An aromatic side chain, a phenylalanine at the end of a short helix, is the landmark of this site on an HK97 gp10 family phage protein from Negativicutes.

Target sequence: MGLEFSGLDALIQRLDEAEKKLPGARDNFLSQEAELVRGDAAELTPVDTGNLKIGWKKTGPNNGRIAIYNNVEYAAPVEFGHRLKNRKTKKWVTTGNGKIRFVPGRHMLRDAMQQRQDSFAEDAEDILKGLMP

Starting minibinder, 70 residues: MSAKEEILEAARASQAASKRSHEEHDRFVEEYKNRPPDAPPPPPPGSGERAGGEEYKRYYSEFELVVEEQ

A model of the two together, with the target as the first chain:
Amino acid sequence: MGLEFSGLDALIQRLDEAEKKLPGARDNFLSQEAELVRGDAAELTPVDTGNLKIGWKKTGPNNGRIAIYNNVEYAAPVEFGHRLKNRKTKKWVTTGNGKIRFVPGRHMLRDAMQQRQDSFAEDAEDILKGLMP
Amino acid sequence: MSAKEEILEAARASQAASKRSHEEHDRFVEEYKNRPPDAPPPPPPGSGERAGGEEYKRYYSEFELVVEEQ
């Protein structure tokens, strides 16, 4: 058993679609912005990392969310940094205070997200301005 | 909700996600830097059950890789 769908409902939907240039405006906006962030993460990834630079991916939109990720095995230590171990002695490399030496990360995804932080609103306004003469 | 409102809401959500991503990143790095050598690593940001979360878990393979997934 279903609800009746009137011709008025169909007309209202067609008028709404005719007034919009981009059906699914939220998902289209998120997809556009996520691709910019993904591309920036790739740009920030050192070329000598090989597969890491080409490994940046994004999901499709799902419930208003898009994930940006990289499944290359060594992505995490490059992104976040890692502790340093001497290969010959198998001991952690330490500083003068006995703390383990930390190699800073490259923060490719962090920085890609951050550098887009102000442009999300700007891009939204540009899209909306393009819908208006 | 109009297309205008949808786009503006998505922009605000993206700004919030950027800020949260930055804070989560820095918090994880601080925890990782200061953990004892014998302690298990903290879970990385973005681990979990969101869309793409399984693939994101493999992104941190040097800490907790599950190698046998097909």

That phenylalanine is target Phe80. The binder's long first helix runs to it from target Phe29 and Phe120, passing Met113 and Arg110. Every structure and binding outcome here is computed rather than measured. Mutations are always in the binder, and the residues they touch are the target's.

Problem: Ser18, midway along the first helix, touches target Met113 and Gln117 and hydrogen-bonds to the Met113 backbone. What does Ser18Arg do?

Solution: Predicted binding is weaker. Arginine forms a salt bridge with target Glu33, but the binder shifts and its Gln15 loses a hydrogen bond. The long side chain may crowd this spot.

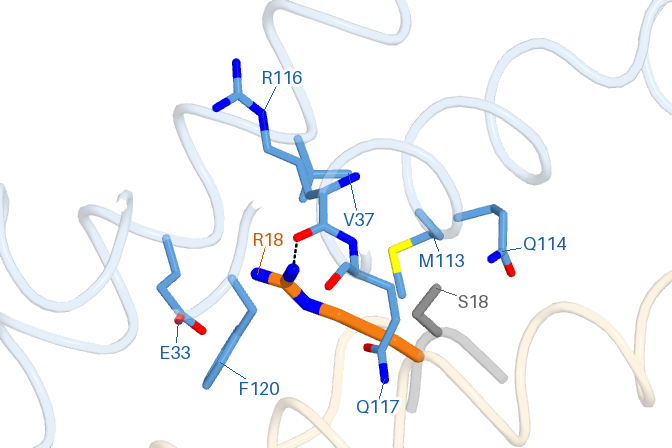
Ser18Arg near target Glu33, Met113 and Arg116, with the old side chain gray, the new one orange and target residues blue. The close-ups each come from a single predicted structure, whose polar contacts are dashed; some don't hold up in repeat predictions, and the text doesn't count them.

Problem: Asp26 forms a salt bridge with target Arg110, Tyr60 grazes Ala76, and Phe63 rests on Pro77. How do Asp26Ser, Tyr60Phe and Phe63Ile fare together?

Solution: Predicted affinity falls. Ile63 pairs backbones with target Ile68, but the lost Arg110 salt bridge may outweigh that.

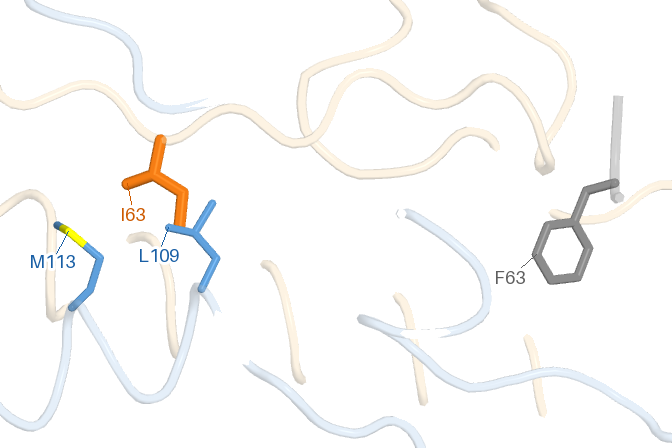
Phe63Ile near target Leu109 and Met113, with the old binder overlaid on the new pose.

Problem: Ala10 lies against target Phe29 and Leu30. What follows from Ala10Met?

Solution: Predicted binding is far weaker. Methionine touches target Arg26 and Phe29, while binder Ile7 and Ala11 leave Phe29. Its bulk probably displaces the helix.

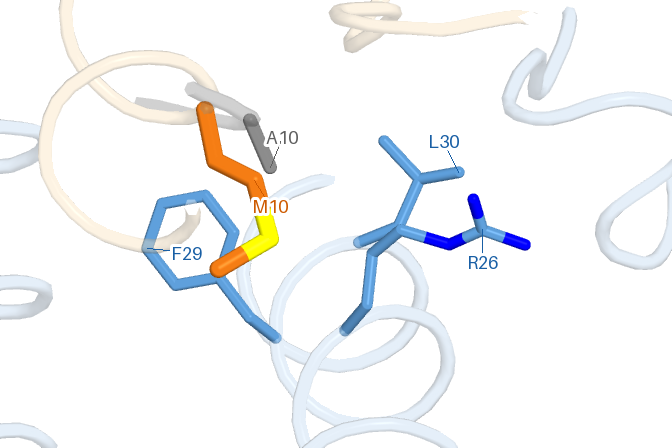
Ala10Met beside target Arg26, Phe29 and Leu30.

Problem: Met1 has no steady partner, Ala3 and Lys19 brush the target, and His25 nestles among target Glu79, Phe80, His107 and Arg110. What about Met1Phe, Ala3Lys, Lys19Glu and His25Lys?

Solution: Predicted affinity falls sharply, and the binder cannot be placed reliably. Losing the histidine ring is a plausible cause, though not isolated.

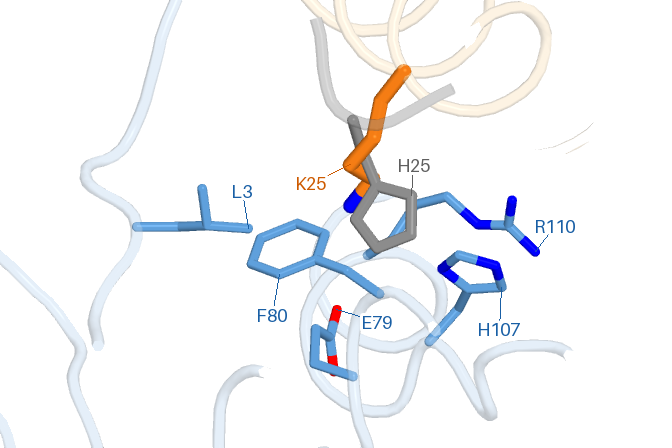
His25Lys among target Glu79, Phe80, His107 and Arg110.

Problem: Arg35, in the loop after the first helix, hydrogen-bonds through its backbone to target Arg83. Does Arg35Glu help?

Solution: It is predicted to destabilize the complex greatly, leaving no dependable binding geometry. The contacts do not explain why, since glutamate keeps the same backbone.

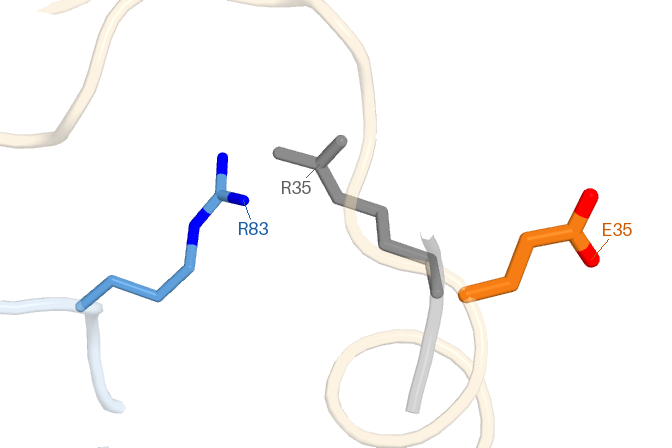
Arg35Glu beside target Arg83.

Problem: His22 leans on target Arg110 and hydrogen-bonds to Gln114. How does His22Val compare?

Solution: Predicted binding is stronger, making this the best design so far. Valine packs against both residues, and in the shifted pose binder Lys19 meets target Gln117. A compact nonpolar group may suit the carbon stems of these polar side chains.

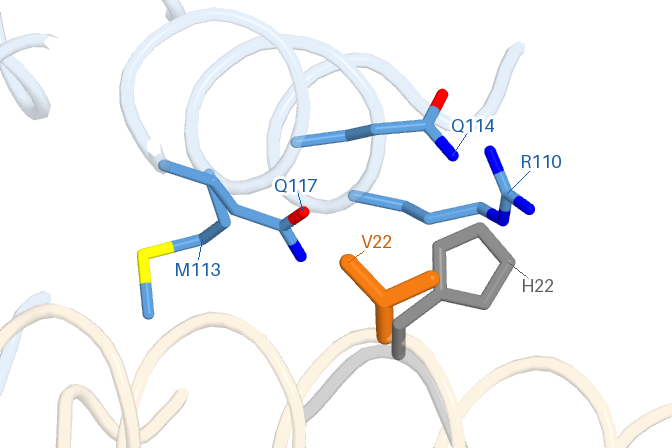
His22Val near target Arg110 and Gln114.

Problem: Glu55, Glu62 and Phe63 have no steady partners in this design. What do Glu55His, Glu62Tyr and Phe63Tyr bring?

Solution: Predicted affinity is about the same, so the mutant is set aside. Tyr62 reaches target Val37, Ile68, Met113 and Phe120, and Tyr63 reaches Leu30. Why this packing brings no gain is unclear.

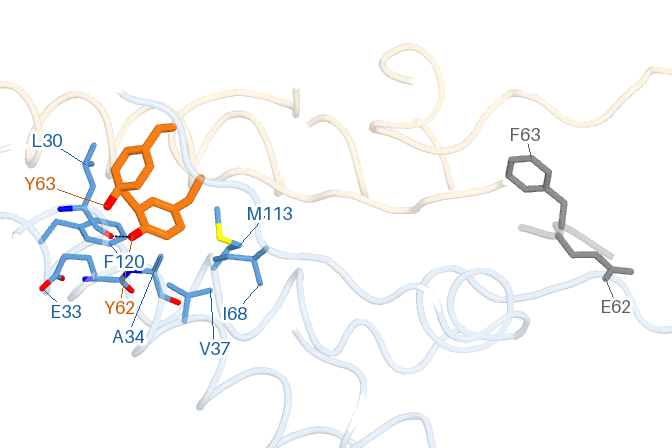
Glu62Tyr and Phe63Tyr near target Leu30, Ile68 and Phe120, with the old binder overlaid.

Problem: Ser14 sits against target Phe120. What is the effect of Ser14Gln?

Solution: Predicted binding weakens. Glutamine still touches Phe120, but binder Gln15 loses its hydrogen bond as the pose moves, suggesting limited room.

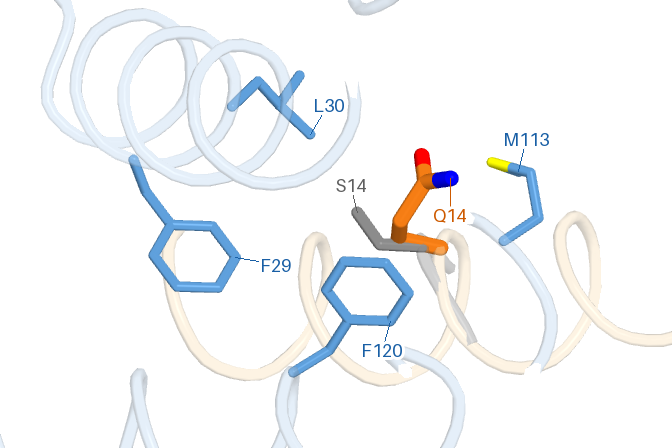
Ser14Gln near target Phe29 and Phe120.

Problem: Tyr32 contacts target His82, Arg83 and Phe102, while Tyr60 and Ser61 skim Asn71. What happens with Tyr32Leu, Tyr60Arg and Ser61Val?

Solution: Predicted affinity rises, and all three are carried forward. Leu32 touches target Phe80 and Phe102, and Arg60 lies on Tyr69 and Asn71. Val61 pairs backbones with target Asn70 and tucks among Trp56, Ala75, Phe80 and Leu109. Valine favors strands and nonpolar surroundings, so it may contribute, though its share is not isolated.

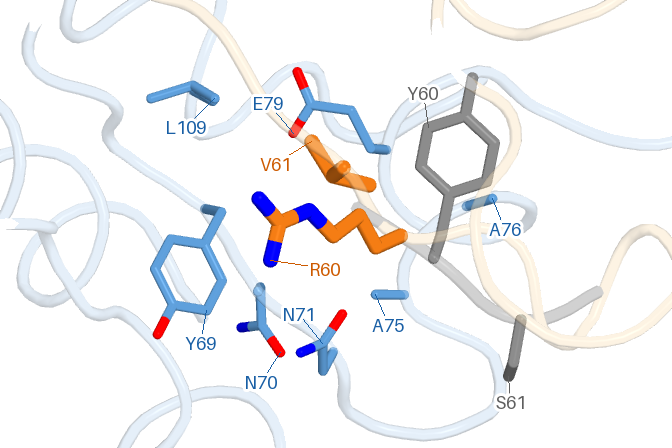
Ser61Val and Tyr60Arg near target Tyr69, Asn70 and Leu109, with the old binder overlaid.

Problem: Phe28 touches target Phe80, and Arg60 touches Tyr69. In the binder's strand, Phe63 and Leu65 pair with target Ile68 and Ile66 and cover Met113. How do Phe28Ala, Arg60Lys, Phe63Tyr and Leu65Phe perform?

Solution: They are predicted to destabilize the complex. Ala28 still reaches Phe80, but Lys60 disengages and both backbone pairings disappear. Phe65 may fit poorly where leucine sat.

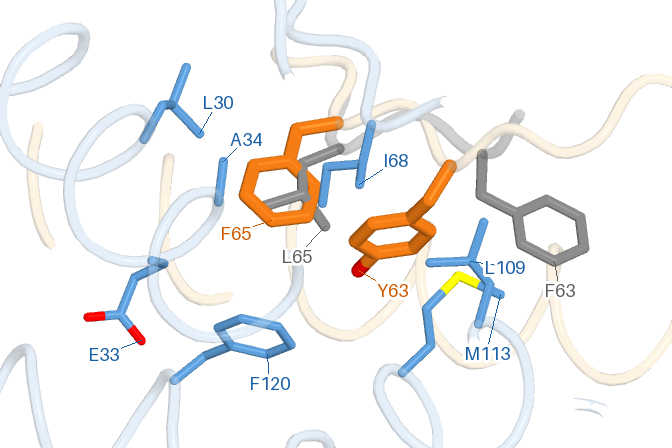
Phe63Tyr and Leu65Phe near target Leu30, Ile68 and Met113.

Problem: Asp26 pairs with target Arg110, Pro36 bonds to Arg83, Leu65 packs against Met113 and Phe120, and Val67 pairs backbones with Gly64. What comes of Asp26Pro, Pro36Ala, Leu65Asn and Val67Pro?

Solution: Predicted binding is weaker. Ala36 keeps its bond, but the salt bridge goes, Asn65 slides to target Gly64, and Pro67 detaches. Proline's missing backbone hydrogen and asparagine's polarity could both be costly.

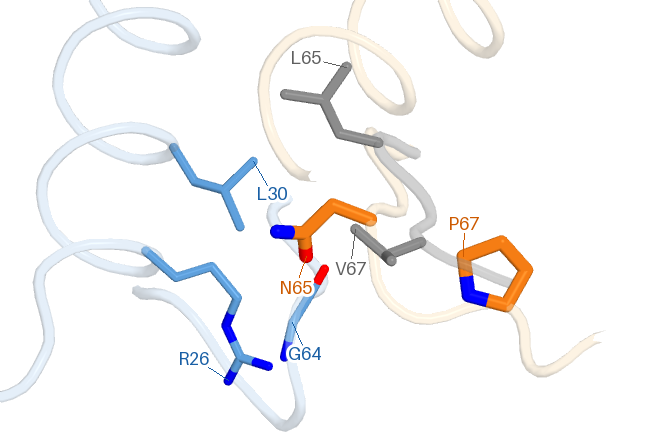
Leu65Asn and Val67Pro near target Arg26, Leu30 and Gly64, with the old binder overlaid.

Problem: Ser21 grazes target Met113, Gly53 has no steady partner, Phe63 covers Leu109 and Met113, and Val67 touches Arg26 and Leu30. What of Ser21Trp, Gly53Asp, Phe63Tyr and Val67Ala?

Solution: This mutant is predicted to stabilize the complex and becomes the best design so far. Trp21 packs against target Met113 and Asp53 against Trp92, while Tyr63 and Ala67 preserve the backbone pairing. Added packing around an intact strand may explain the joint gain.

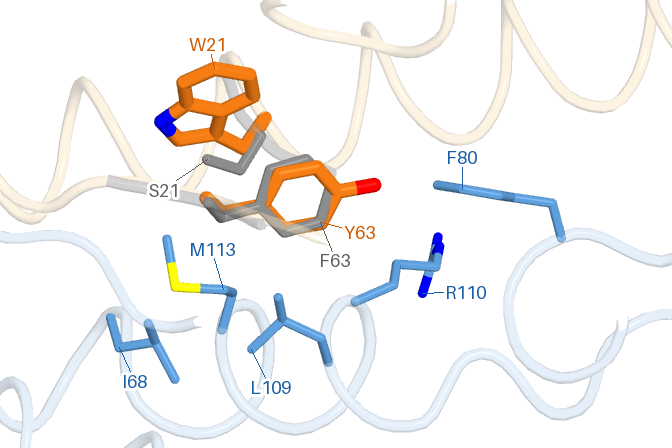
Ser21Trp and Phe63Tyr near target Ile68, Leu109 and Met113.

Problem: Glu6 brushes target Arg26, and Tyr56, in the second helix, hydrogen-bonds to the backbones of Ala76 and Gly81. Arg60 rests on target Tyr69, and Leu65 on Met113 and Phe120. How do Glu6Gln, Tyr56Phe, Arg60Tyr and Leu65Ser fare?

Solution: Predicted affinity falls. Gln6 gains hydrogen bonds, but the other three lose steady contact. Removing the tyrosine hydroxyl and the leucine's nonpolar bulk are both plausible causes.

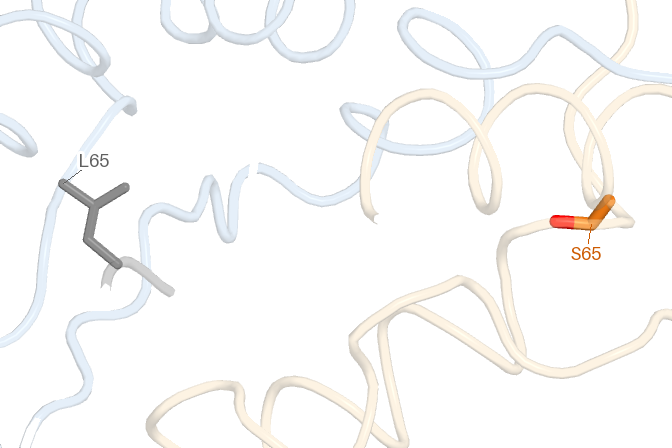
Leu65Ser, with the old binder overlaid on the new pose.

Problem: Ile7 sits among target Ala25, Phe29 and Ala124. What does Ile7Glu change?

Solution: Predicted binding is weaker. Glutamate touches target Ala25, Phe29 and Ile127, a nonpolar patch that probably accommodates charge poorly.

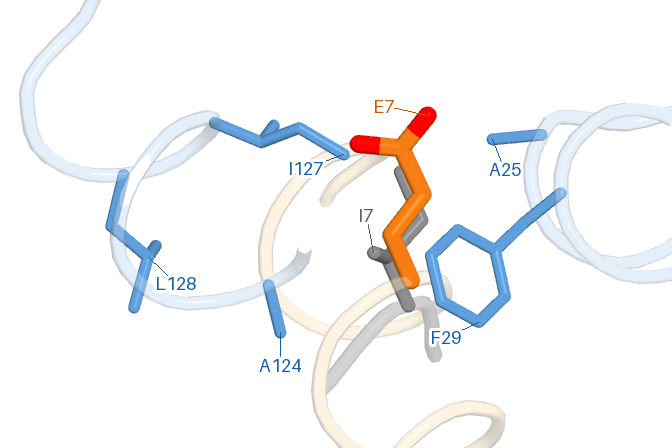
Ile7Glu among target Ala25, Phe29, Ala124 and Ile127.

Problem: Arg58, in the second helix, only just reaches target Glu73. Does Arg58Lys matter?

Solution: Predicted affinity holds about level, and arginine stays. Lysine offers the same charge and marginal contact, which likely explains this.

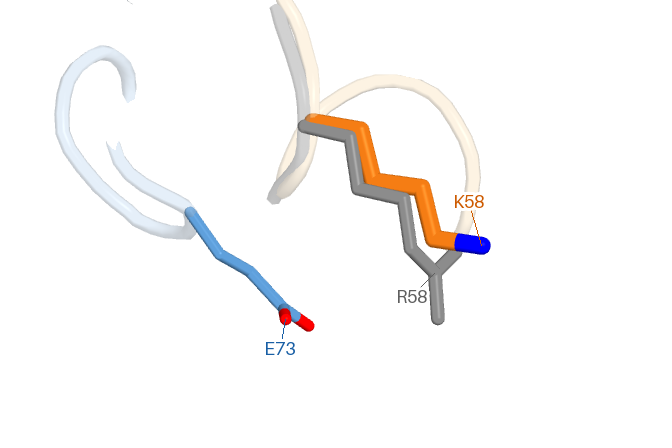
Arg58Lys beside target Glu73.

Problem: Lys33, late in the first helix, lies on target Phe102. How does Lys33Tyr compare?

Solution: Predicted binding is essentially unchanged, so lysine remains. Tyrosine meets the same ring, apparently serving no better.

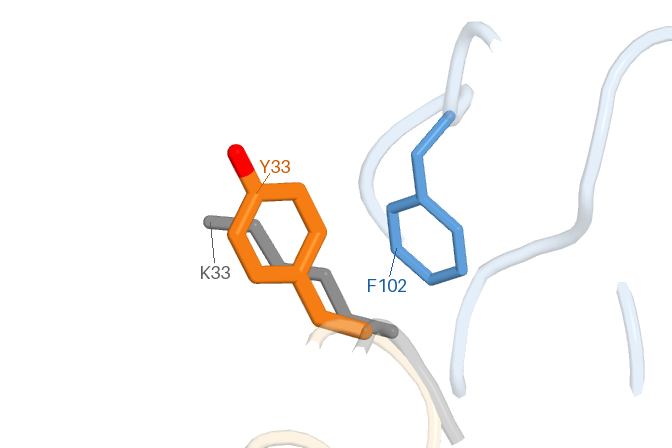
Lys33Tyr beside target Phe102.

Problem: Val29 touches target Phe80, Pro37 contacts Arg83 and Ile100, and Tyr56 bonds to Ala76 and Gly81. What results from Val29Ile, Pro37Tyr and Tyr56Ile?

Solution: The mutant is predicted to destabilize the complex. Ile29 adds target His107 and Tyr37 bonds to Trp92, but Ile56 hardly reaches the target. Losing Tyr56's hydrogen bonds and packing may outweigh those gains.

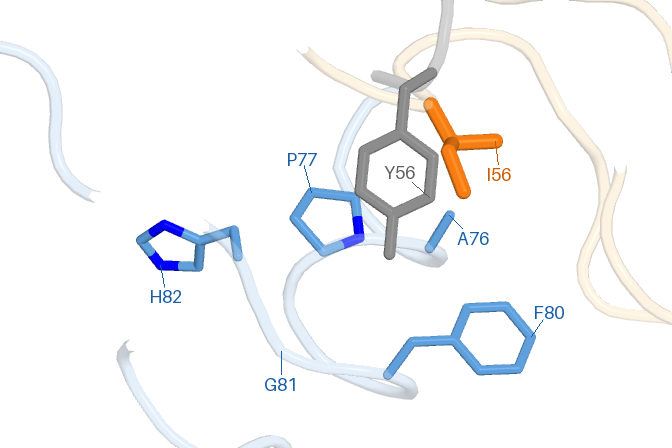
Tyr56Ile near target Ala76, Pro77, Phe80 and Gly81.

Problem: Arg35 lies against target Arg83 despite their like charges, Pro44 skims Phe80, Tyr56 bonds to Ala76 and Gly81, and Tyr59 brushes Ala76. What do Arg35Leu, Pro44Gly, Tyr56Lys and Tyr59Met do?

Solution: Predicted affinity falls. Met59 pairs backbones with target Ala76, but Leu35 loses the hydrogen bond to Arg83 and Lys56 finds no steady partner. The missing Tyr56 is again a suspect.

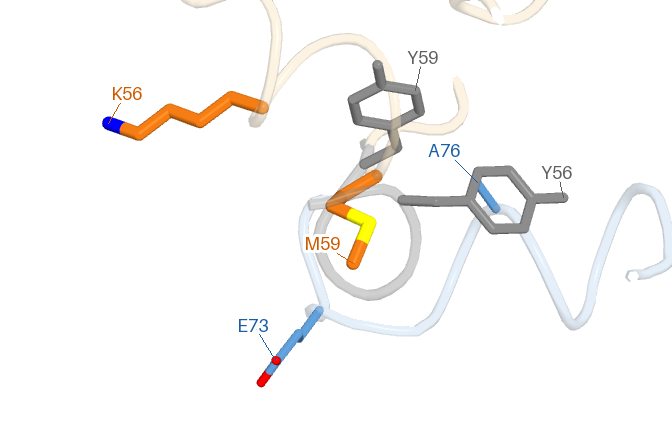
Tyr56Lys and Tyr59Met near target Glu73 and Ala76, with the old binder overlaid.

The best design overall carries Ser21Trp, His22Val, Tyr32Leu, Gly53Asp, Tyr60Arg, Ser61Val, Phe63Tyr and Val67Ala. Its predicted binding is far stronger than the starting design's, and its interface is modelled with confidence.

Final sequence: MSAKEEILEAARASQAASKRWVEEHDRFVEELKNRPPDAPPPPPPGSGERAGDEEYKRYRVEYELVAEEQ

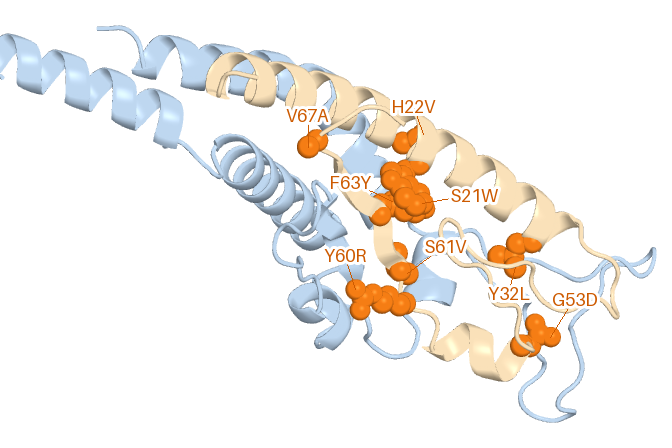
The final complex, with the target pale blue, the binder pale orange and side chains that differ from the start as orange spheres.

Along the binder's first helix, the predictions favor nonpolar Ile7 and small residues at 10, 14 and 18, facing target Phe29, Phe120 and Met113. They also favor compact Val22, the only gain traced to a single mutation. Binder His25 and acidic Asp26 appear to suit target Arg110, while binder Trp21 and Leu32 cover target Met113 and Phe80, though this evidence comes from combined mutations.

With the same caution, the predictions favor binder Tyr56, whose ring and hydroxyl fit beside target Phe80, and a strand pairing with target residues 64 to 70, with binder Val61, Tyr63 and Leu65 supplying largely nonpolar packing. They disfavor glutamate at binder positions 7 and 35, longer side chains at 10, 14 and 18, and combinations that replace Asp26, Tyr56 or Leu65.